# Side-chain substitutions in a minibinder against a Duganella WG repeat protein

The starting design is an 80-residue minibinder that lays helix 1 and strand 5 against a loop-rich surface of its target, a WG repeat-containing protein from Duganella.

Target sequence: MMRRRLFFVMCLAVSGARAAEPSKAAVLSCLSAEAVSSSVTWKALPTEEIYSQDDYEGGFNATYYLSVQGKEIGYAEKGAVKGILFDHKIYPVDAARALPGFAIRPTELNPYVAEWGTVKDASGKFVCVSFPFGVLGQDGTFQKNRSAYLMSLTSQKNARILYSATGNIDLTKTSK

Starting binder sequence: MERQRRDFKIGKREIRVDVEEDEKGRLHMDIETEKGVKSVIVTMDDDGLVKSIAYVGDDDVQLDDDEIQVAYFLVKLIKR

Computed backbone of the complex, before any changes:
């Protein structure tokens, strides 16, 4: 008997039919790594270990793999090109449409302290990640400046980054 | 919390952290790398985010970027 793999599919594989237009509140909830209004649900994706890998496919370095229920989620970088790793494919973050008012250009994303989660609104359910950006210091004030990316994962072949939002998380609470 | 030991592999580096919480809720971390052991005290703000990381003793050695990232990750893992 060599066929029993219990494979937990991420919740997002089920609900991709309505993922066309996430609300502004969903994108801001991704940035803040918490629900910014009652119309949105944010839930953490648990990450208990992280690691990096040099010389990942295509010459990407500093790749971080987050293993959640049998799917690898992470971050990959090659020079100035930054990407989200999902299920063995790299999705360039520069393809995302920036949310108006949150279009600051991040310098350096900090994957070890990223917040991974799911965001749900009336339009559907999305995977998201929020990175602190810039130089990490022994003074923790930088943690409020984040760059977030919200993804639709209808299937591996049709997954894409829909929106980005980069800015200070204190500004997300005024839009309630 | 009880004392914990966590191991991290970052590229070619192996980083080991022993962490313990004191009575004031601060985290005491001994961070061991190929460069030796660095001891820090991590203070969190009211939201559970890192407020500061301070060296223990008179050592002027700064944490490098990998060590800082590991310390921040471990705070999130412990404090949720």
């Amino acid at each position: 008997m060599m066929r029993r793999r219990l494979f937990f599919v991420m919740c997002l594989a089920v609900s991709g039919a309505r993922a066309a237009e996430p609300s502004k509140a969903a994108v801001l909830s991704c940035l803040s790594a918490e629900a910014v209004s009652s119309s949105v649900t944010w839930k953490a994706l648990p990450t208990e270990e992280i690691y990096s890998q040099d010389d990942y496919e295509g010459g990407f370095n500093a790749t971080y793999y987050l293993s959640v229920q049998g799917k690898e989620i992470g971050y990959a970088e090659k020079g100035a090109v930054k990407g989200i790793l999902f299920d063995h494919k790299i999705y360039p973050v520069d393809a995302a449409r920036a949310l108006p008012g949150f279009a600051i250009r991040p310098t350096e994303l900090n994957p070890y302290v990223a917040e991974w989660g799911t965001v749900k609104d009336a339009s559907g359910k999305f995977v998201c990640v929020s990175f602190p950006f810039g130089v990490l210091g022994q003074d923790g004030t930088f943690q409020k400046n984040r760059s977030a990316y919200l993804m639709s994962l209808t299937s591996q072949k049709n997954a894409r980054i829909l929106y980005s939002a980069t800015g200070n998380i204190d500004l997300t609470k005024t839009s309630k | 919390m009880e004392r914990q030991r966590r191991d991290f592999k970052i590229g070619k580096r192996e980083i080991r952290v022993d962490v313990e919480e004191d009575e004031k809720g601060r985290l005491h971390m001994d961070i061991e790398t190929e460069k030796g052991v660095k001891s820090v005290i991590v203070t969190m703000d009211d939201d559970g985010l890192v407020k500061s990381i301070a060296y223990v003793g008179d050592d002027d050695v700064q944490l490098d970027d990998d060590e800082i990232q590991v310390a921040y990750f471990l705070v999130k893992l412990i404090k949720r």

On binder helix 1, Ile68, Gln69, Tyr72 and Phe73 rest against target residues including Ile50, Tyr112, Val113, Leu136 and Phe142, while Lys76 forms a salt bridge with target Glu115. The backbone of strand 5 hydrogen-bonds to target Gln138, Gly140 and Gln143. Binder Ile10 leans on target Tyr112, and the backbone of neighboring Gly11 bonds to target Ser52.

Every structure here, and every gain, loss or lack of change in binding, is computed rather than measured. Each candidate is compared with the parent sequence, the best design up to that point.

## Val50→Leu

What happens when leucine replaces binder Val50, whose backbone on strand 5 hydrogen-bonds to target Gln143? Predicted binding stays about the same, and valine is retained. Leucine makes the same bond, which needs no particular side chain.

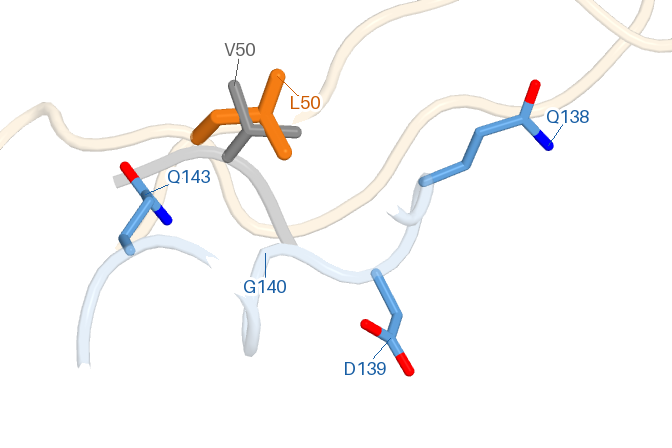
Val50→Leu is shown with the old side chain in gray, the new one in orange, and target Gln138, Asp139, Gly140 and Gln143 in blue. Dashes in these pictures mark polar contacts in a single prediction; a bond that most other predictions lack is treated as absent in the text.

## Lys9→Arg

Binder Lys9, on strand 1, only grazes target Tyr51 and Ser52. How does arginine compare? No appreciable change in binding is predicted, so the parent sequence stands. Arg9 keeps the positive charge and adds a backbone hydrogen bond to target Tyr112, without evident benefit.

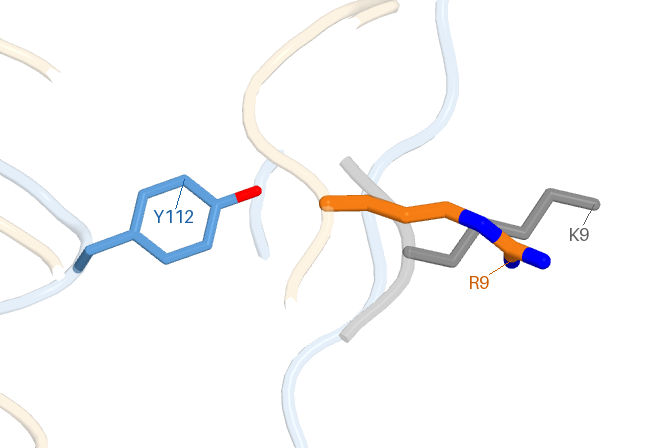
Lys9→Arg is shown beside target Tyr112.

## Lys9→Glu + Ile10→Thr

What if the charge of binder Lys9 is reversed while Ile10, which rests on target Tyr112, becomes the smaller, more polar threonine? The pair is predicted to leave binding much as it was and is not kept. Thr10 still meets Tyr112, now joined by binder Phe73, while Gly11 loses its bond to target Ser52. This part of strand 1 seems tolerant.

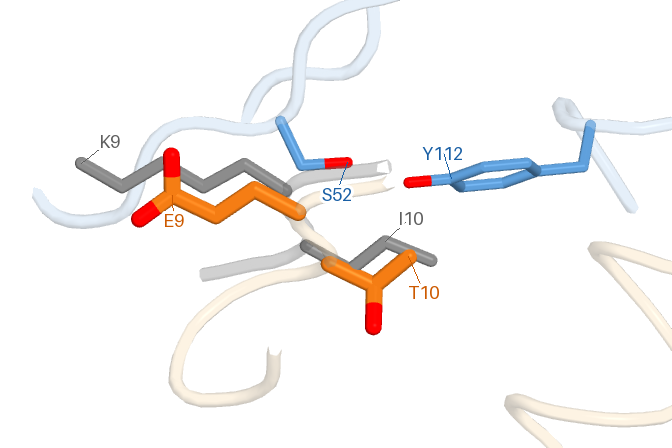
Lys9→Glu + Ile10→Thr appears with target Ser52 and Tyr112.

## Tyr72→Lys

Binder Tyr72, on helix 1, lies against target Val113, Phe142 and Gln143 and hydrogen-bonds to the backbone of Gly137. What does lysine do here? It is predicted to impair binding severely, and tyrosine stays. The candidate cannot be placed reliably on the target, probably because a flexible, charged chain is a poor replacement for a ring against nonpolar neighbors.

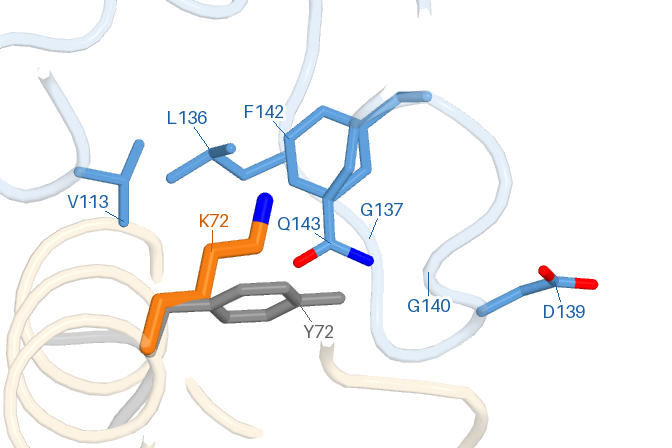
Tyr72→Lys is overlaid on the parent's pose, near target Val113, Gly137, Phe142 and Gln143.

## Lys12→Leu

Binder Lys12 sits in a loop with no consistent target contact. What follows from making it leucine? The predicted effect is neutral, and the substitution is dropped. Leucine finds no lasting partner either, so its nonpolar surface apparently goes unused.

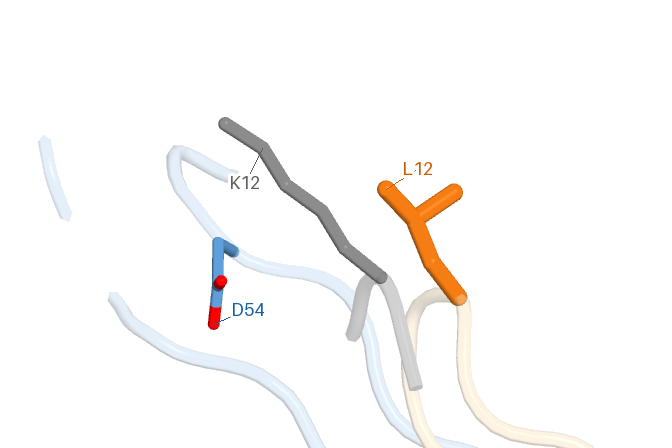
Lys12→Leu is shown with target Asp54.

## Leu49→Gln + Lys76→His

Binder Leu49 on strand 5 brushes target Gln143, and Lys76 on helix 1 pairs with target Glu115. How do glutamine and histidine fare in their places? Together they are predicted to impair binding, and neither is kept. No dependable bound arrangement emerges. Histidine is shorter than lysine and mostly uncharged, so a lost salt bridge is a plausible cause, though neither substitution is tested alone.

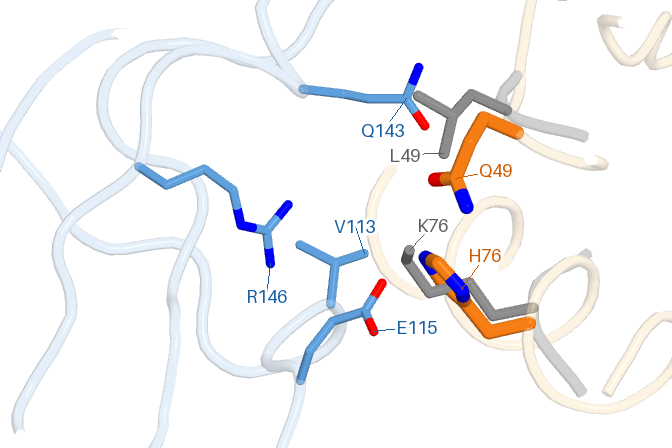
Leu49→Gln + Lys76→His appears with target Val113, Glu115, Gln143 and Arg146.

## Val50→Ile

How does isoleucine, branched like valine but larger, suit binder position 50 and its backbone bond to target Gln143? Binding is predicted to be essentially unchanged, so valine remains. That bond persists. Binder Phe8 gains contact with target Ile50, and Tyr72 bonds to target Gly140 as Lys51 releases it, shifts with little apparent net effect.

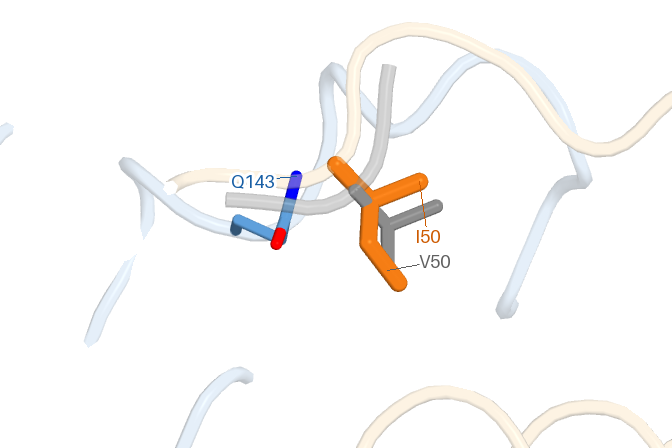
Val50→Ile is shown beside target Gln143.

## Ala54→Leu

Binder Ala54, on strand 5, lies at the fringe of target Gln138. What comes of enlarging it to leucine? Predicted binding holds level, and the parent sequence is retained. Leu54 has no persistent target contact, suggesting that its bulk lies outside the interface.

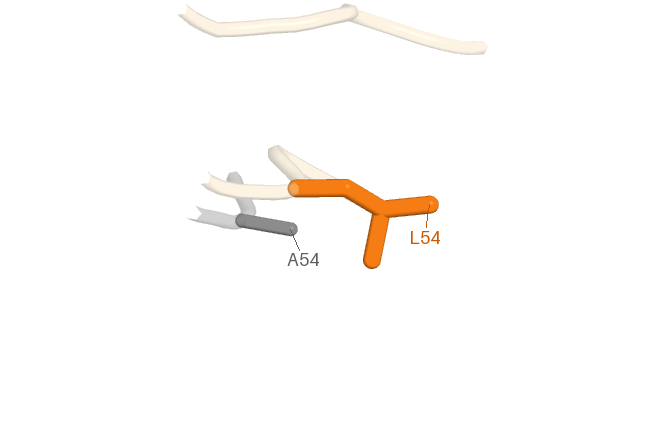
Ala54→Leu is shown with no target residue near enough to draw.

## Lys9→Gly

What if binder Lys9, in slight contact with target Tyr51 and Ser52, loses its side chain altogether? The candidate is predicted to bind about as well as the parent sequence and is set aside. Those light contacts fade, as does the bond from binder Gly11 to target Ser52. With arginine and glutamate also tolerated, this side chain seems to contribute little.

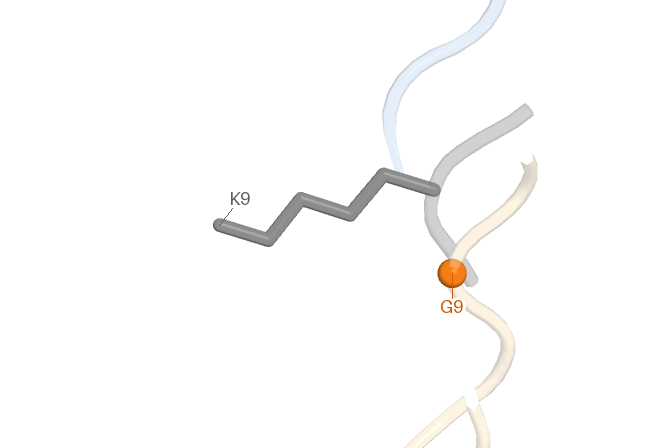
Lys9→Gly is shown without any target residue in drawing range.

## Ser52→Ala + Asp65→Arg

Binder Ser52 on strand 5 skims target Gln138, while Asp65 on helix 1 has no regular target partner. What do alanine and arginine bring? The pair is predicted to improve binding, and this candidate becomes the parent sequence.

Arg65 forms a salt bridge with target Glu108 and hydrogen-bonds to Asn110 and the backbone of Leu109. Binder Gln69 also gains contact with target Asn110 and a bond to the backbone of Tyr112, whereas Ala52 remains peripheral. A long, positive side chain reaching an acidic partner is the likelier explanation, but the two substitutions are not tested separately.

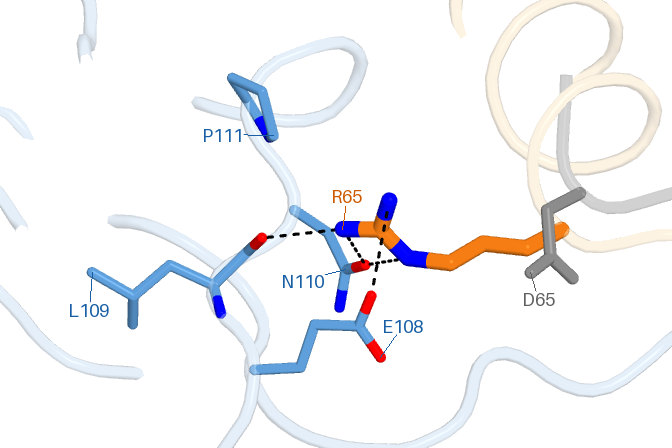
Asp65→Arg is shown with target Glu108, Leu109, Asn110 and Pro111.

## Ile68→Pro + Gln69→Arg

On helix 1, binder Ile68 covers target Leu136, Gly137 and Gln138. Binder Gln69 touches target Asn110, Tyr112 and Leu136 and bonds to the Tyr112 backbone. What is the effect of proline and arginine here? They are predicted to impair binding greatly and are discarded. The binder's placement becomes uncertain. Proline, lacking an amide hydrogen, may distort the helix, and arginine may not fit where glutamine did; either could be responsible.

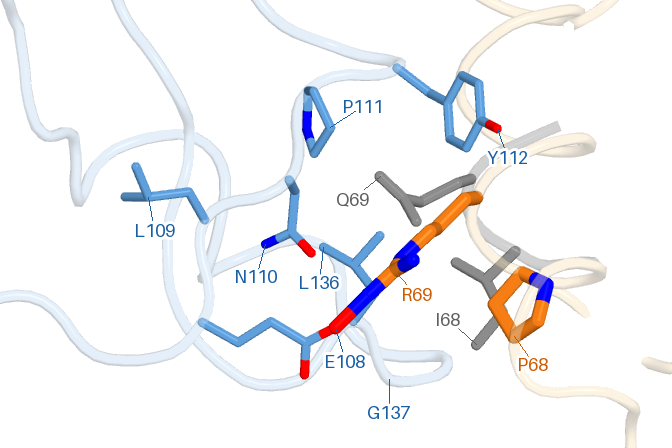
Ile68→Pro + Gln69→Arg appears with target residues including Asn110, Tyr112, Leu136 and Gly137.

## Tyr72→Phe

Binder Tyr72 still contacts target Val113, Phe142 and Gln143 and bonds to the Gly137 backbone. What happens without its hydroxyl? Phenylalanine is predicted to improve binding and is carried forward.

The ring sits against target Gly140, Phe142 and Gln143. Binder Ile68 now reaches target Phe142, and Gln69 reaches target Val113, although strand 5 gives up hydrogen bonds to target Gly140 and Gln138. The site appears to value the ring over the hydroxyl, whose removal may let the helix settle more snugly.

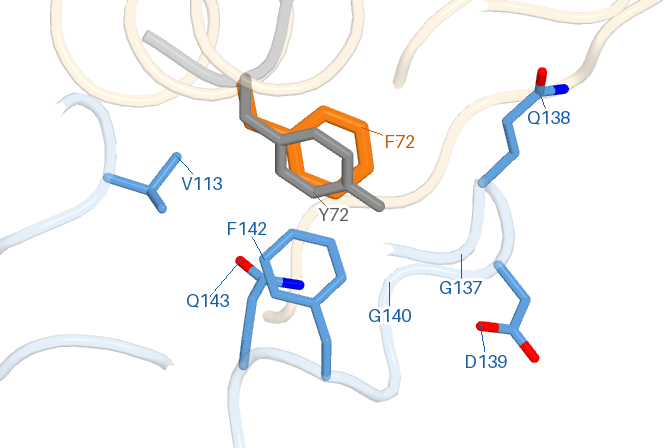
Tyr72→Phe is shown among target residues including Val113, Gly137, Gly140, Phe142 and Gln143.

## Leu63→Gln

Binder Leu63, in the loop before helix 1, rests against target Gln138 and bonds to it through its own backbone. How does polar glutamine compare? It is predicted to impair binding sharply, so leucine stays. Gln63 bonds to the backbone of target Leu136 instead, while binder Ile68 loses target Gln138 and Phe142, and binder Leu77 loses target Glu48. Leucine's nonpolar bulk may help position the whole helix.

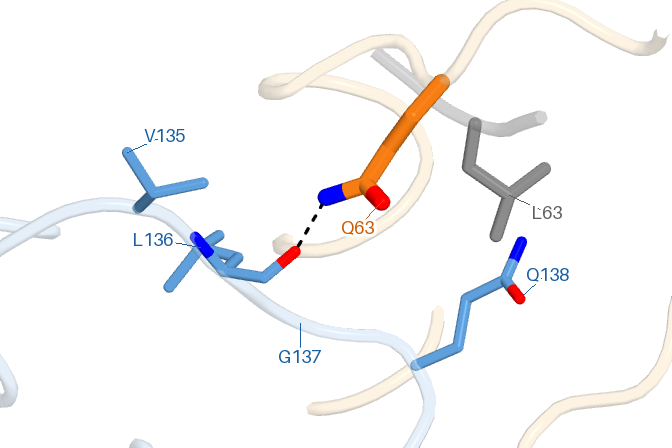
Leu63→Gln is shown near target Val135, Leu136, Gly137 and Gln138, with the earlier binder overlaid on the new pose.

## Phe72→Leu

What if binder Phe72, against target Gly140, Phe142 and Gln143, becomes leucine, also nonpolar but not aromatic? The substitution is predicted to impair binding substantially and is rejected. Leu72 touches target Val113 and Phe142 but not Gly140 or Gln143, and binder Ile68 loses Phe142. Taken with the lysine result, this suggests that the site needs a broad, flat ring.

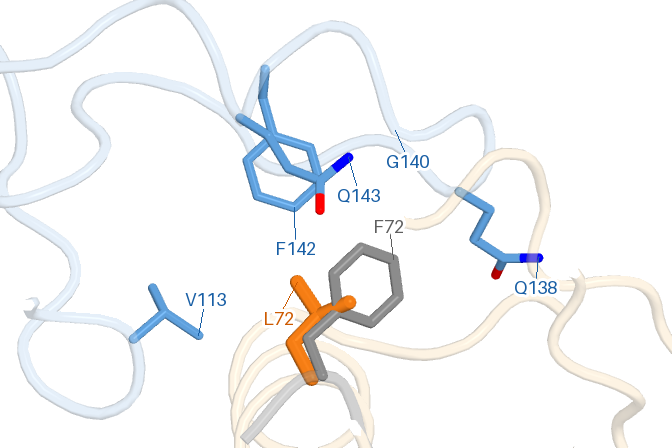
Phe72→Leu appears with target Val113, Gln138, Gly140, Phe142 and Gln143.

## Lys51→Arg

Binder Lys51, on strand 5, now makes only glancing contact with target Gln138 and Asp139. What does arginine change? Predicted binding hardly moves, and lysine is kept. Arg51 lies against Asp139 but forms no salt bridge, so bringing opposite charges close seems insufficient by itself.

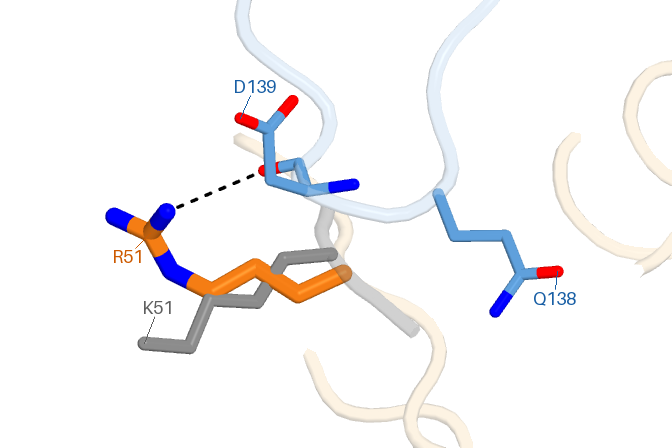
Lys51→Arg is shown beside target Gln138 and Asp139.

## Gln69→Leu

Binder Gln69 sits among target Asn110, Tyr112, Val113 and Leu136 and hydrogen-bonds to the Tyr112 backbone. How does leucine fare at this helix position? It is predicted to impair binding heavily, leaving the parent sequence in place. The modelled complex is too uncertain to supply contacts, but leucine has no side-chain amide for that bond, a likely cost.

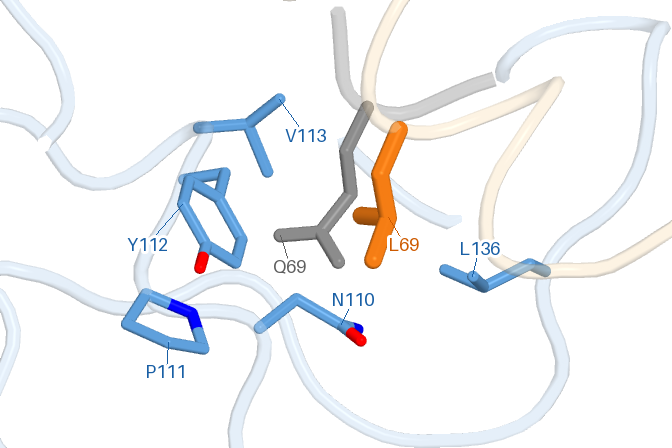
Gln69→Leu is shown with target Asn110, Pro111, Tyr112, Val113 and Leu136.

## Val50→Leu

Binder Val50 still bonds through its backbone to target Gln143. What does leucine do in a parent sequence carrying Ala52, Arg65 and Phe72? Here it is predicted to improve binding, and it is adopted.

Leu50 keeps the same bond. Binder Ala52 gains a backbone hydrogen bond to target Gln138 and Ile68 gains contact with target Gly137, while Phe72 leaves target Gly140. The leucine side chain adds no target contact that explains the gain; it may subtly reseat strand 5 in this altered background.

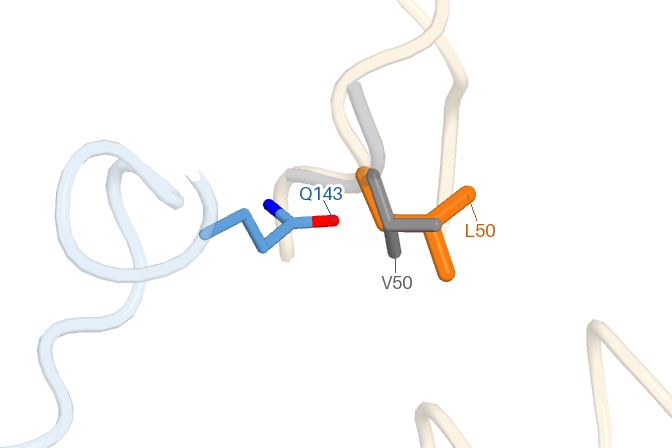
Val50→Leu appears beside target Gln143.

## Gln69→Leu

With Leu50 in place, binder Gln69 retains its contacts with target Asn110, Tyr112, Val113 and Leu136 and its bond to the Tyr112 backbone. How does leucine compare now? Again it is predicted to impair binding severely, and glutamine stays. Leu69 touches all the same residues but lacks the hydrogen bond, which points to that bond as glutamine's key contribution.

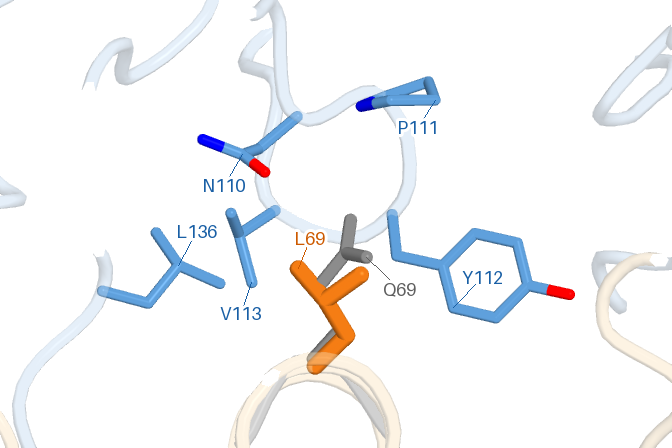
Gln69→Leu appears among target Asn110, Pro111, Tyr112, Val113 and Leu136.

## Val50→Leu + Ser52→Ala + Asp65→Arg + Tyr72→Phe

The best design overall carries these four substitutions. Together they are predicted to improve binding greatly over the start, and the interface is modelled with confidence.

Final binder sequence: MERQRRDFKIGKREIRVDVEEDEKGRLHMDIETEKGVKSVIVTMDDDGLLKAIAYVGDDDVQLDRDEIQVAFFLVKLIKR

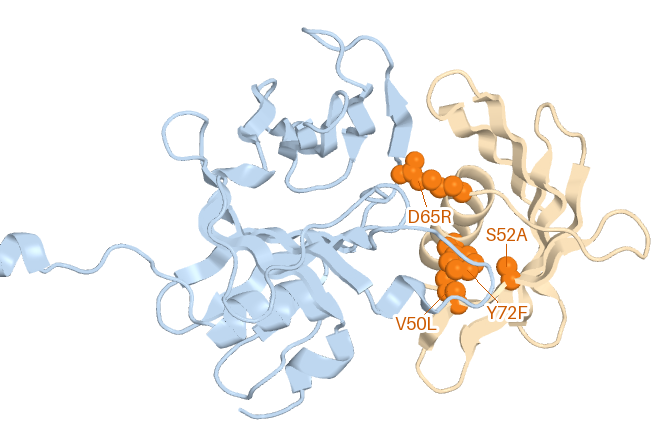
The whole final complex is shown with the target in pale blue, the binder in pale orange, and side chains that differ from the start as orange spheres.

## What the predictions favor

Helix 1 carries much of the interface. The predictions favor an aromatic ring at binder position 72, preferably phenylalanine, against target Val113, Phe142 and Gln143, and glutamine at 69 to bond with the target's Tyr112 backbone. They also favor designs with Arg65 facing target Glu108 and Lys76 facing target Glu115, though that evidence comes from paired substitutions. Nonpolar Ile68 and Phe73 cover target Leu136 and Ile50 respectively, and Leu63 appears to support the helix beside target Gln138.

Strand 5 holds target Gln138 and Gln143 largely through its backbone. Leucine is favored at binder position 50 only in the later background, so a neutral substitution can merit retesting. Binder positions 9, 10, 12, 51 and 54 tolerate the changes tried without predicted gain.

The predictions argue against removing the ring at 72, replacing the amide at 69 or making 63 polar and, less directly, against proline in helix 1 or losing the charge at 76.